# Edits to a nanobody against a DUF551 domain-containing protein

The target was a DUF551 domain-containing protein from Rhizobiaceae.

Target sequence: MTDSKKIDDGGPAWSPIATADKDADRMLLGIVRNDVLEEVHIGGYRYAINDDEVSCWWSDQADDEVVPTHWAPMIPFAARKAGAQ

Starting nanobody, numbered sequentially along the chain: QVQLVESGGGSVQAGGSLRLSCAASGRTSSIKAMAWFRQAPGKERENVAVIFWNGGSTYYAESVKGRFTISRDNAKNTVYLQMNSLKPEDTAVYYCAARERGSLYIKDEDEYDYWGQGTQVTVSS

All structures and binding changes were computational predictions rather than laboratory measurements.

## Tyrosine in place of Phe52 and tryptophan in place of Tyr59

The first candidate, with tyrosine in place of Phe52 and tryptophan in place of Tyr59 in the binder's CDR2 loop, was predicted to destabilize the complex. Phe52 had rested against target Val54, Trp58 and Glu65, while Tyr59 had contacted target Val54 and hydrogen-bonded to the backbone of Ser55. The candidate could not be placed reliably, perhaps because a larger side chain crowded this patch. The starting design remained the template, the best design so far and the basis for the next edit.

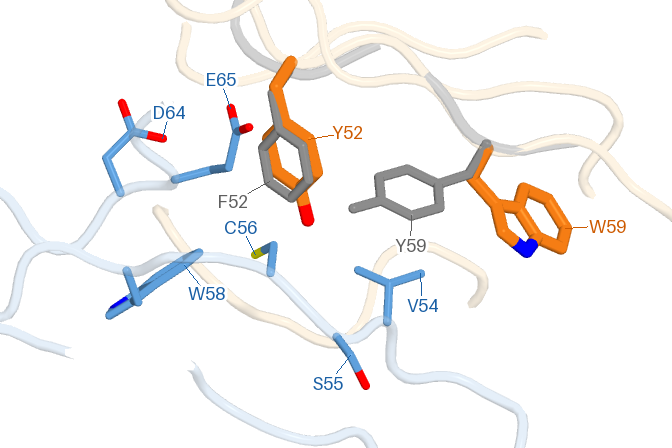
Tyrosine in place of Phe52 and tryptophan in place of Tyr59 (old gray, new orange), overlaid on the earlier pose near target Val54, Ser55, Trp58 and Glu65 (blue). In every panel, a dashed line is a polar contact in that particular model; some don't hold up in repeat predictions, and the text doesn't count them.

## Glycine in place of Asp108

Glycine in place of Asp108, in the binder's CDR3, was also predicted to destabilize the complex. Asp108 had lain near the like-charged target Asp52, so its removal might have relieved repulsion. Yet the binding pose became uncertain, which the contacts did not explain.

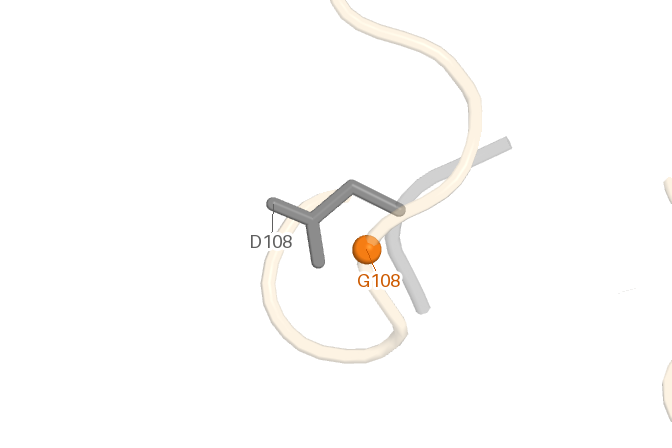
Glycine in place of Asp108, with no target residue near enough to draw.

## Glutamate in place of Leu104

With glutamate in place of Leu104 in CDR3, the predicted complex was less stable. Leucine had lain against target Glu53 and Trp58 and shared a backbone hydrogen bond with target Val54. No dependable pose emerged, plausibly because the carboxylate reduced nonpolar contact and brought negative charge beside Glu53.

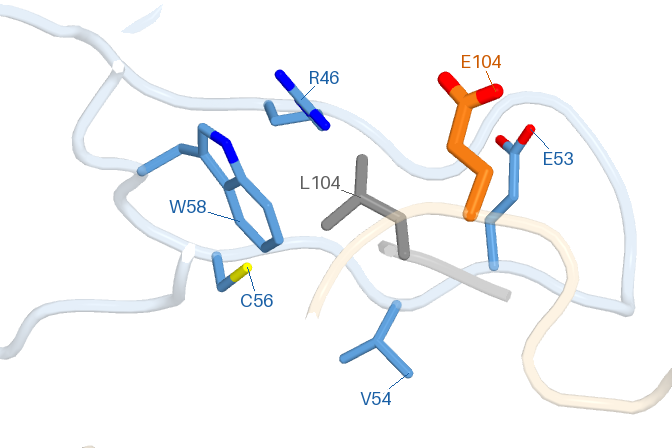
Glutamate in place of Leu104, beside target Arg46, Glu53, Val54 and Trp58.

## Asparagine in place of Tyr105

Asparagine in place of Tyr105 in CDR3 was predicted to stabilize the complex, and this candidate became the template. Tyrosine had hydrogen-bonded to target Asn50 and Glu53 and leaned on Asp52 and Glu53, whereas asparagine only rested against Glu53. The contacts did not account for the gain, but the tyrosine's hydrogen bonds were evidently dispensable.

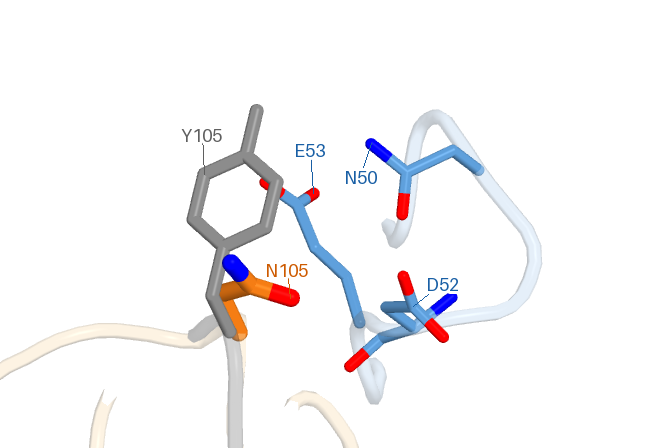
Asparagine in place of Tyr105, beside target Asn50, Asp52 and Glu53.

## Aspartate in place of Gly102

Aspartate in place of Gly102 in CDR3 was predicted to destabilize the complex strongly relative to the new template. Glycine had only grazed target Trp58 and Asp63, and the candidate had no reliable pose. An added side chain may have lacked room or been repelled by Asp63.

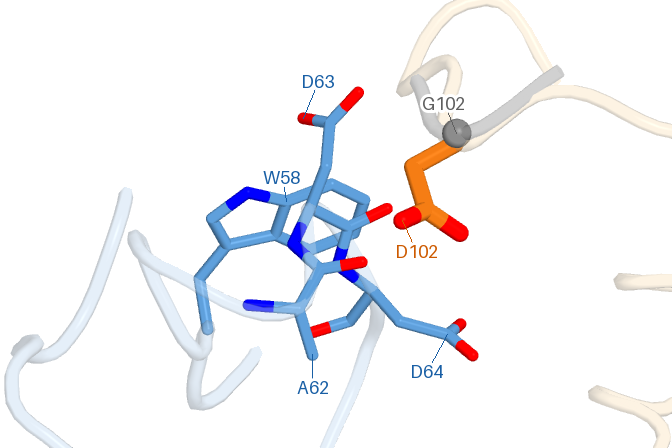
Aspartate in place of Gly102, overlaid on the earlier pose near target Trp58 and Asp63.

## Glutamate in place of Ser57 and phenylalanine in place of Tyr59

Together, glutamate in place of Ser57 and phenylalanine in place of Tyr59 in CDR2 caused a large predicted destabilization. Ser57 had hydrogen-bonded to target Glu65, and Tyr59 to the backbone of target Ser55. The new pose was uncertain. Either edit could have been responsible, since one set an acid beside an acid and the other removed a hydroxyl group.

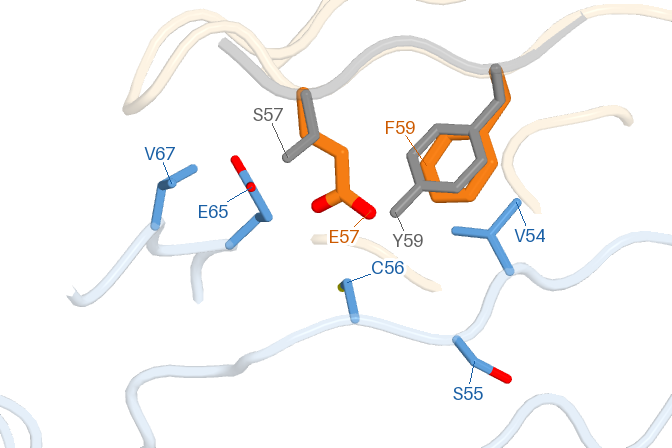
Glutamate in place of Ser57 and phenylalanine in place of Tyr59, overlaid on the earlier pose near target Val54, Ser55 and Glu65.

## Lysine in place of Asn54 and glycine in place of Asp108

The candidate combining lysine in place of Asn54 in CDR2 with glycine in place of Asp108 in CDR3 was predicted to stabilize the complex, and both edits entered the template. Binder position 54 traded a hydrogen bond to target Asp64 for a salt bridge with target Glu39. Gly108 made no lasting contact, whereas the aspartate had pressed against target Asp52. Elsewhere, binder Phe52 lost contact with target Cys56, binder Asn105 with target Glu53, and binder Tyr59 lost its bond to target Ser55.

A more positive binder plausibly suited this acidic surface. Neither edit could take sole credit, however, because the glycine had been tested alone only on an earlier template.

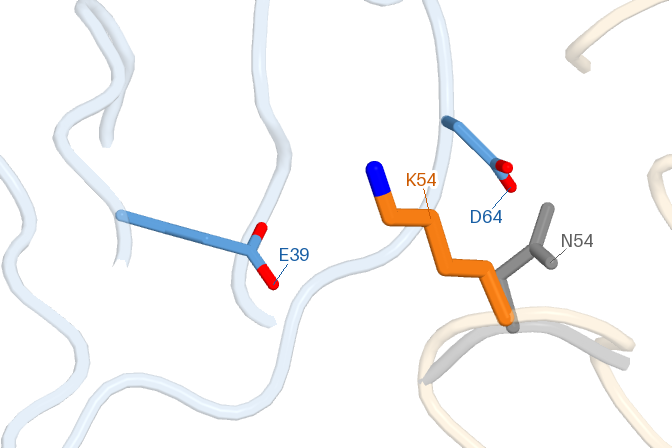
Lysine in place of Asn54, beside target Glu39 and Asp64.

## Lysine in place of Arg99

Lysine in place of Arg99 in CDR3 was predicted to stabilize the complex further and was carried forward. Neither residue touched the target consistently, and binder Lys32 lost its hydrogen bond to the backbone of target Asp63. The contacts left the gain unexplained, although an indirect effect on loop shape was possible.

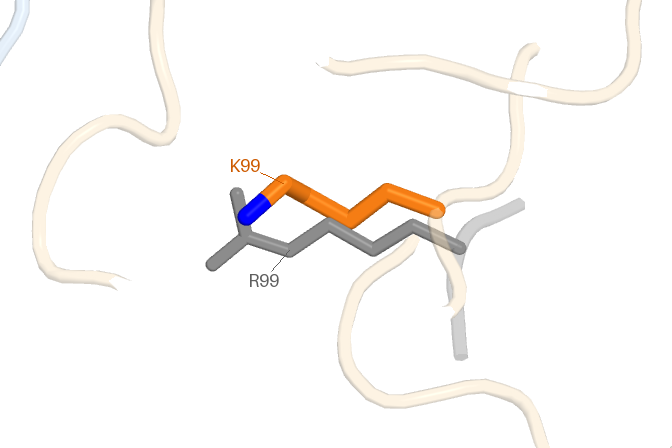
Lysine in place of Arg99, with no target residue close enough to show.

## Asparagine in place of Gly56

With asparagine in place of Gly56 in CDR2, the complex was predicted to be far less stable. Glycine had brushed target Glu65, while asparagine settled against target Val67. The new contact may have come at the cost of strain, since glycine permits backbone angles that most residues disfavor.

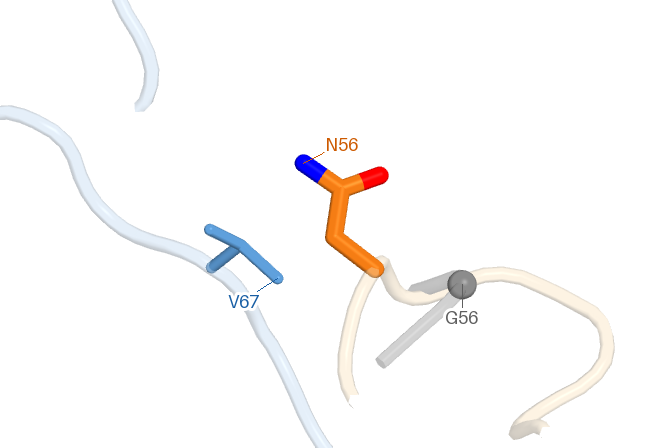
Asparagine in place of Gly56, beside target Val67.

## Aspartate in place of Gly102 on the updated template

Retested on the current template, aspartate in place of Gly102 was again predicted to destabilize the complex greatly. The binder's glycine still lay at the edge of target Trp58 and Asp63, and its replacement again left the pose unresolved. The repetition suggested a local problem of space, charge or loop shape.

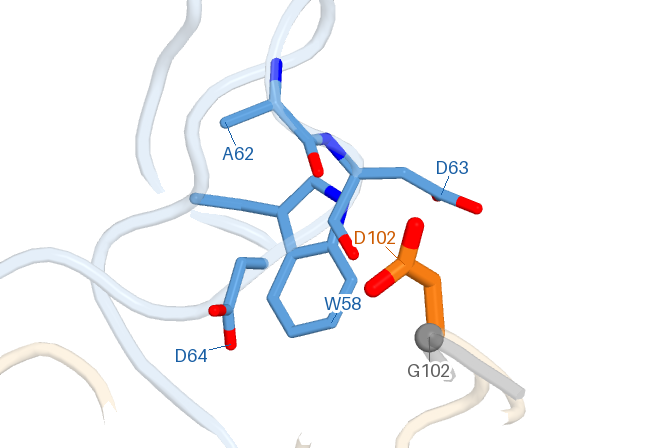
Aspartate in place of Gly102, superimposed on the earlier pose near target Trp58, Ala62, Asp63 and Asp64.

## Arginine in place of Lys54

Arginine in place of Lys54 in CDR2 left predicted stability essentially unchanged, so the template kept lysine. In this template Lys54 only skimmed target Asp64, without its earlier salt bridge. Arginine formed a salt bridge with target Glu39 and lay against Ala62 and Asp64, but these additions brought no clear advantage. Either basic residue appeared acceptable.

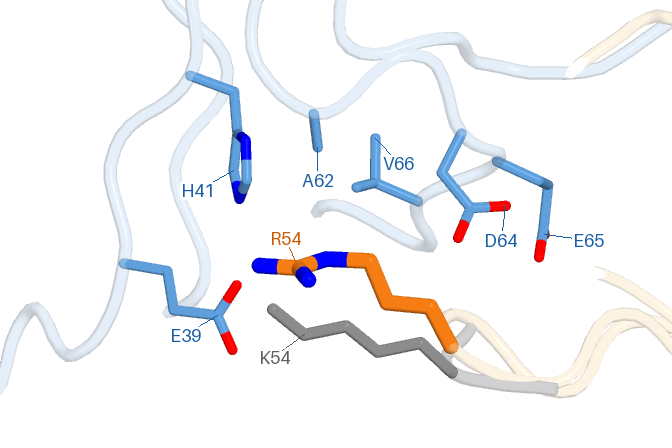
Arginine in place of Lys54, beside target Glu39, Ala62 and Asp64.

## Proline in place of Lys32

Proline in place of Lys32 in CDR1 was predicted to destabilize the complex severely. Lysine had hydrogen-bonded to the backbone of target Ala62 and lain along Asp64. Proline, which cannot donate a hydrogen bond, scarcely reached Asp64, and binder Phe52 lost contact with target Trp58, suggesting that the disturbance spread beyond CDR1.

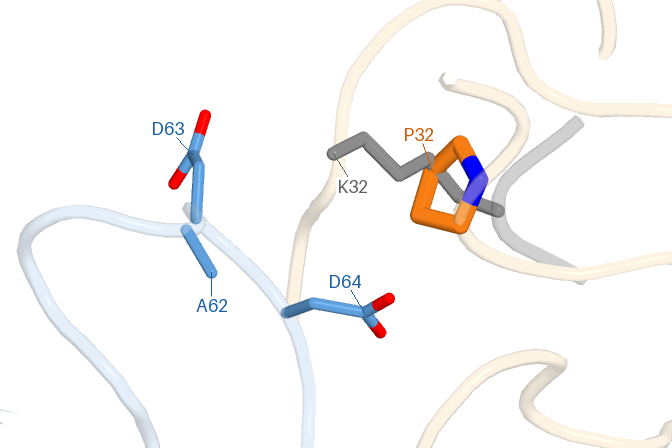
Proline in place of Lys32, beside target Ala62, Asp63 and Asp64.

## Asparagine in place of Phe52

For asparagine in place of Phe52 in CDR2, the prediction was a large destabilization. The template's phenyl ring had contacted target Val54, Cys56, Trp58 and Glu65, and without it the binder found no convincing position. A small polar amide probably could not cover this largely nonpolar patch.

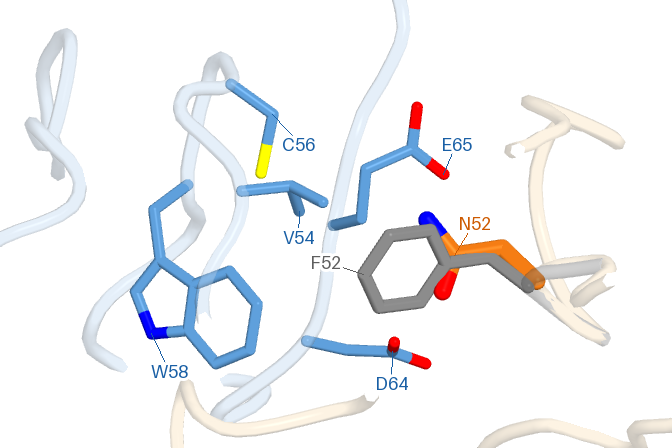
Asparagine in place of Phe52, overlaid on the earlier pose near target Val54, Cys56, Trp58 and Glu65.

## Proline in place of Gly55

Proline in place of Gly55 in CDR2 was predicted to destabilize the complex sharply. Glycine had made only glancing contact with target Glu65 and Val67, yet the candidate could not be positioned with confidence. Proline's restricted backbone may have distorted the loop carrying binder Phe52 and Ser57.

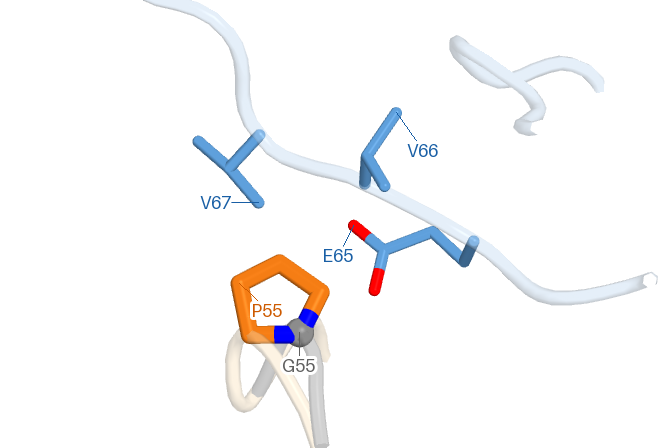
Proline in place of Gly55, overlaid on the earlier pose near target Glu65, Val66 and Val67.

## Valine in place of Leu104

Valine in place of Leu104 in CDR3 lowered the predicted stability of the complex. It kept leucine's contacts with target Arg46, Glu53 and Trp58 and the backbone bond to target Val54, against which it now also rested. Binder Lys54 regained its salt bridge with target Glu39, but binder Lys32 lost contact with target Asp64. These changes gave no clear explanation, though the shorter side chain may have fitted less well.

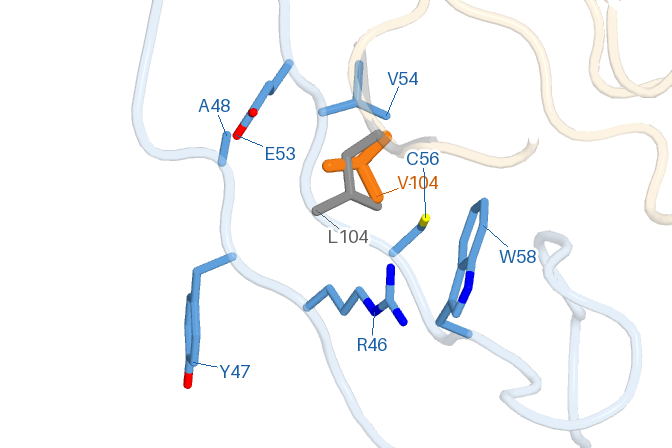
Valine in place of Leu104, beside target Arg46, Glu53, Val54 and Trp58.

## Lysine in place of Phe52

Lysine in place of Phe52 in CDR2 was predicted to destabilize the complex heavily. It formed salt bridges with target Asp64 and Glu65 but gave up contact with target Val54, Cys56 and Trp58. Binder Lys54 also paired with target Glu39, and binder Tyr59 hydrogen-bonded to target Glu65. These polar gains apparently could not make up for the ring's nonpolar packing.

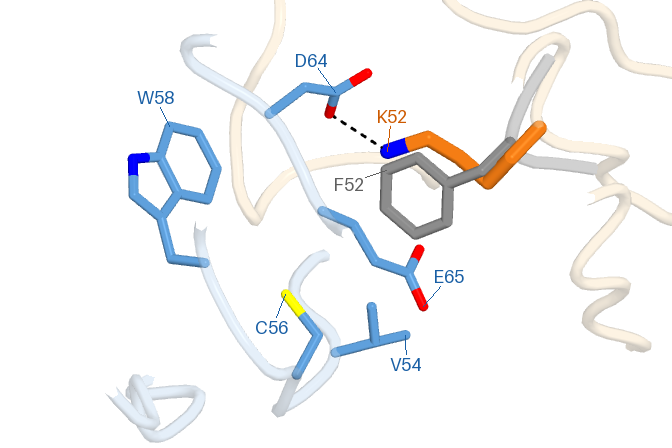
Lysine in place of Phe52, beside target Val54, Trp58, Asp64 and Glu65.

## Isoleucine in place of Ser103

With isoleucine in place of Ser103 in CDR3, the predicted complex was much less stable. Serine had only lightly touched target Trp58, and the candidate yielded no trustworthy pose. The bulky, branched side chain may have crowded Trp58 or displaced the binder's neighboring Leu104.

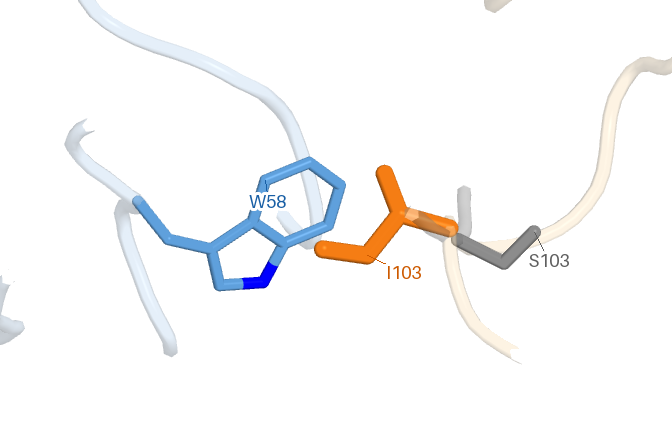
Isoleucine in place of Ser103, beside target Trp58.

## The final design and what the predictions favored

The best design carried lysine in place of Asn54, lysine in place of Arg99, asparagine in place of Tyr105 and glycine in place of Asp108. Its interface was modelled with confidence, and its complex was predicted to be far more stable than the starting one.

Final sequence: QVQLVESGGGSVQAGGSLRLSCAASGRTSSIKAMAWFRQAPGKERENVAVIFWKGGSTYYAESVKGRFTISRDNAKNTVYLQMNSLKPEDTAVYYCAAKERGSLNIKGEDEYDYWGQGTQVTVSS

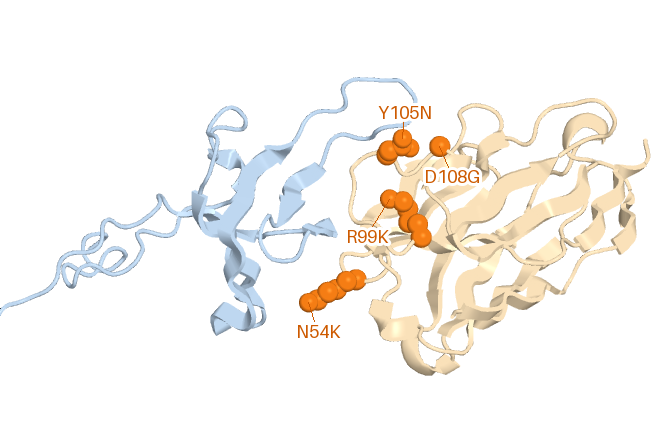
The whole final complex, with the target pale blue, the binder pale orange and the side chains that differ from the start as orange spheres.

The predictions favored nonpolar side chains around target Trp58, with phenylalanine at binder position 52 and leucine at 104. Binder Tyr59 and Ile106 added contact with target Val54, while the backbones of binder Leu104, Ile106 and Lys107 hydrogen-bonded to the target backbone at Val54 or Asp52. Around this core, binder Lys32 bonded to the backbone of target Ala62, and binder Ser57 to target Glu65.

Elsewhere in the binder, the predictions preferred asparagine to tyrosine at 105 and lysine to arginine at 99, and favored a basic residue at 54 together with glycine at 108. They argued against new acids facing this acidic surface, proline at 32, bulk at 103, and replacing Gly55, Gly56 or Gly102. Extra contacts were an unreliable guide, and even new salt bridges did not compensate for removing the binder's Phe52.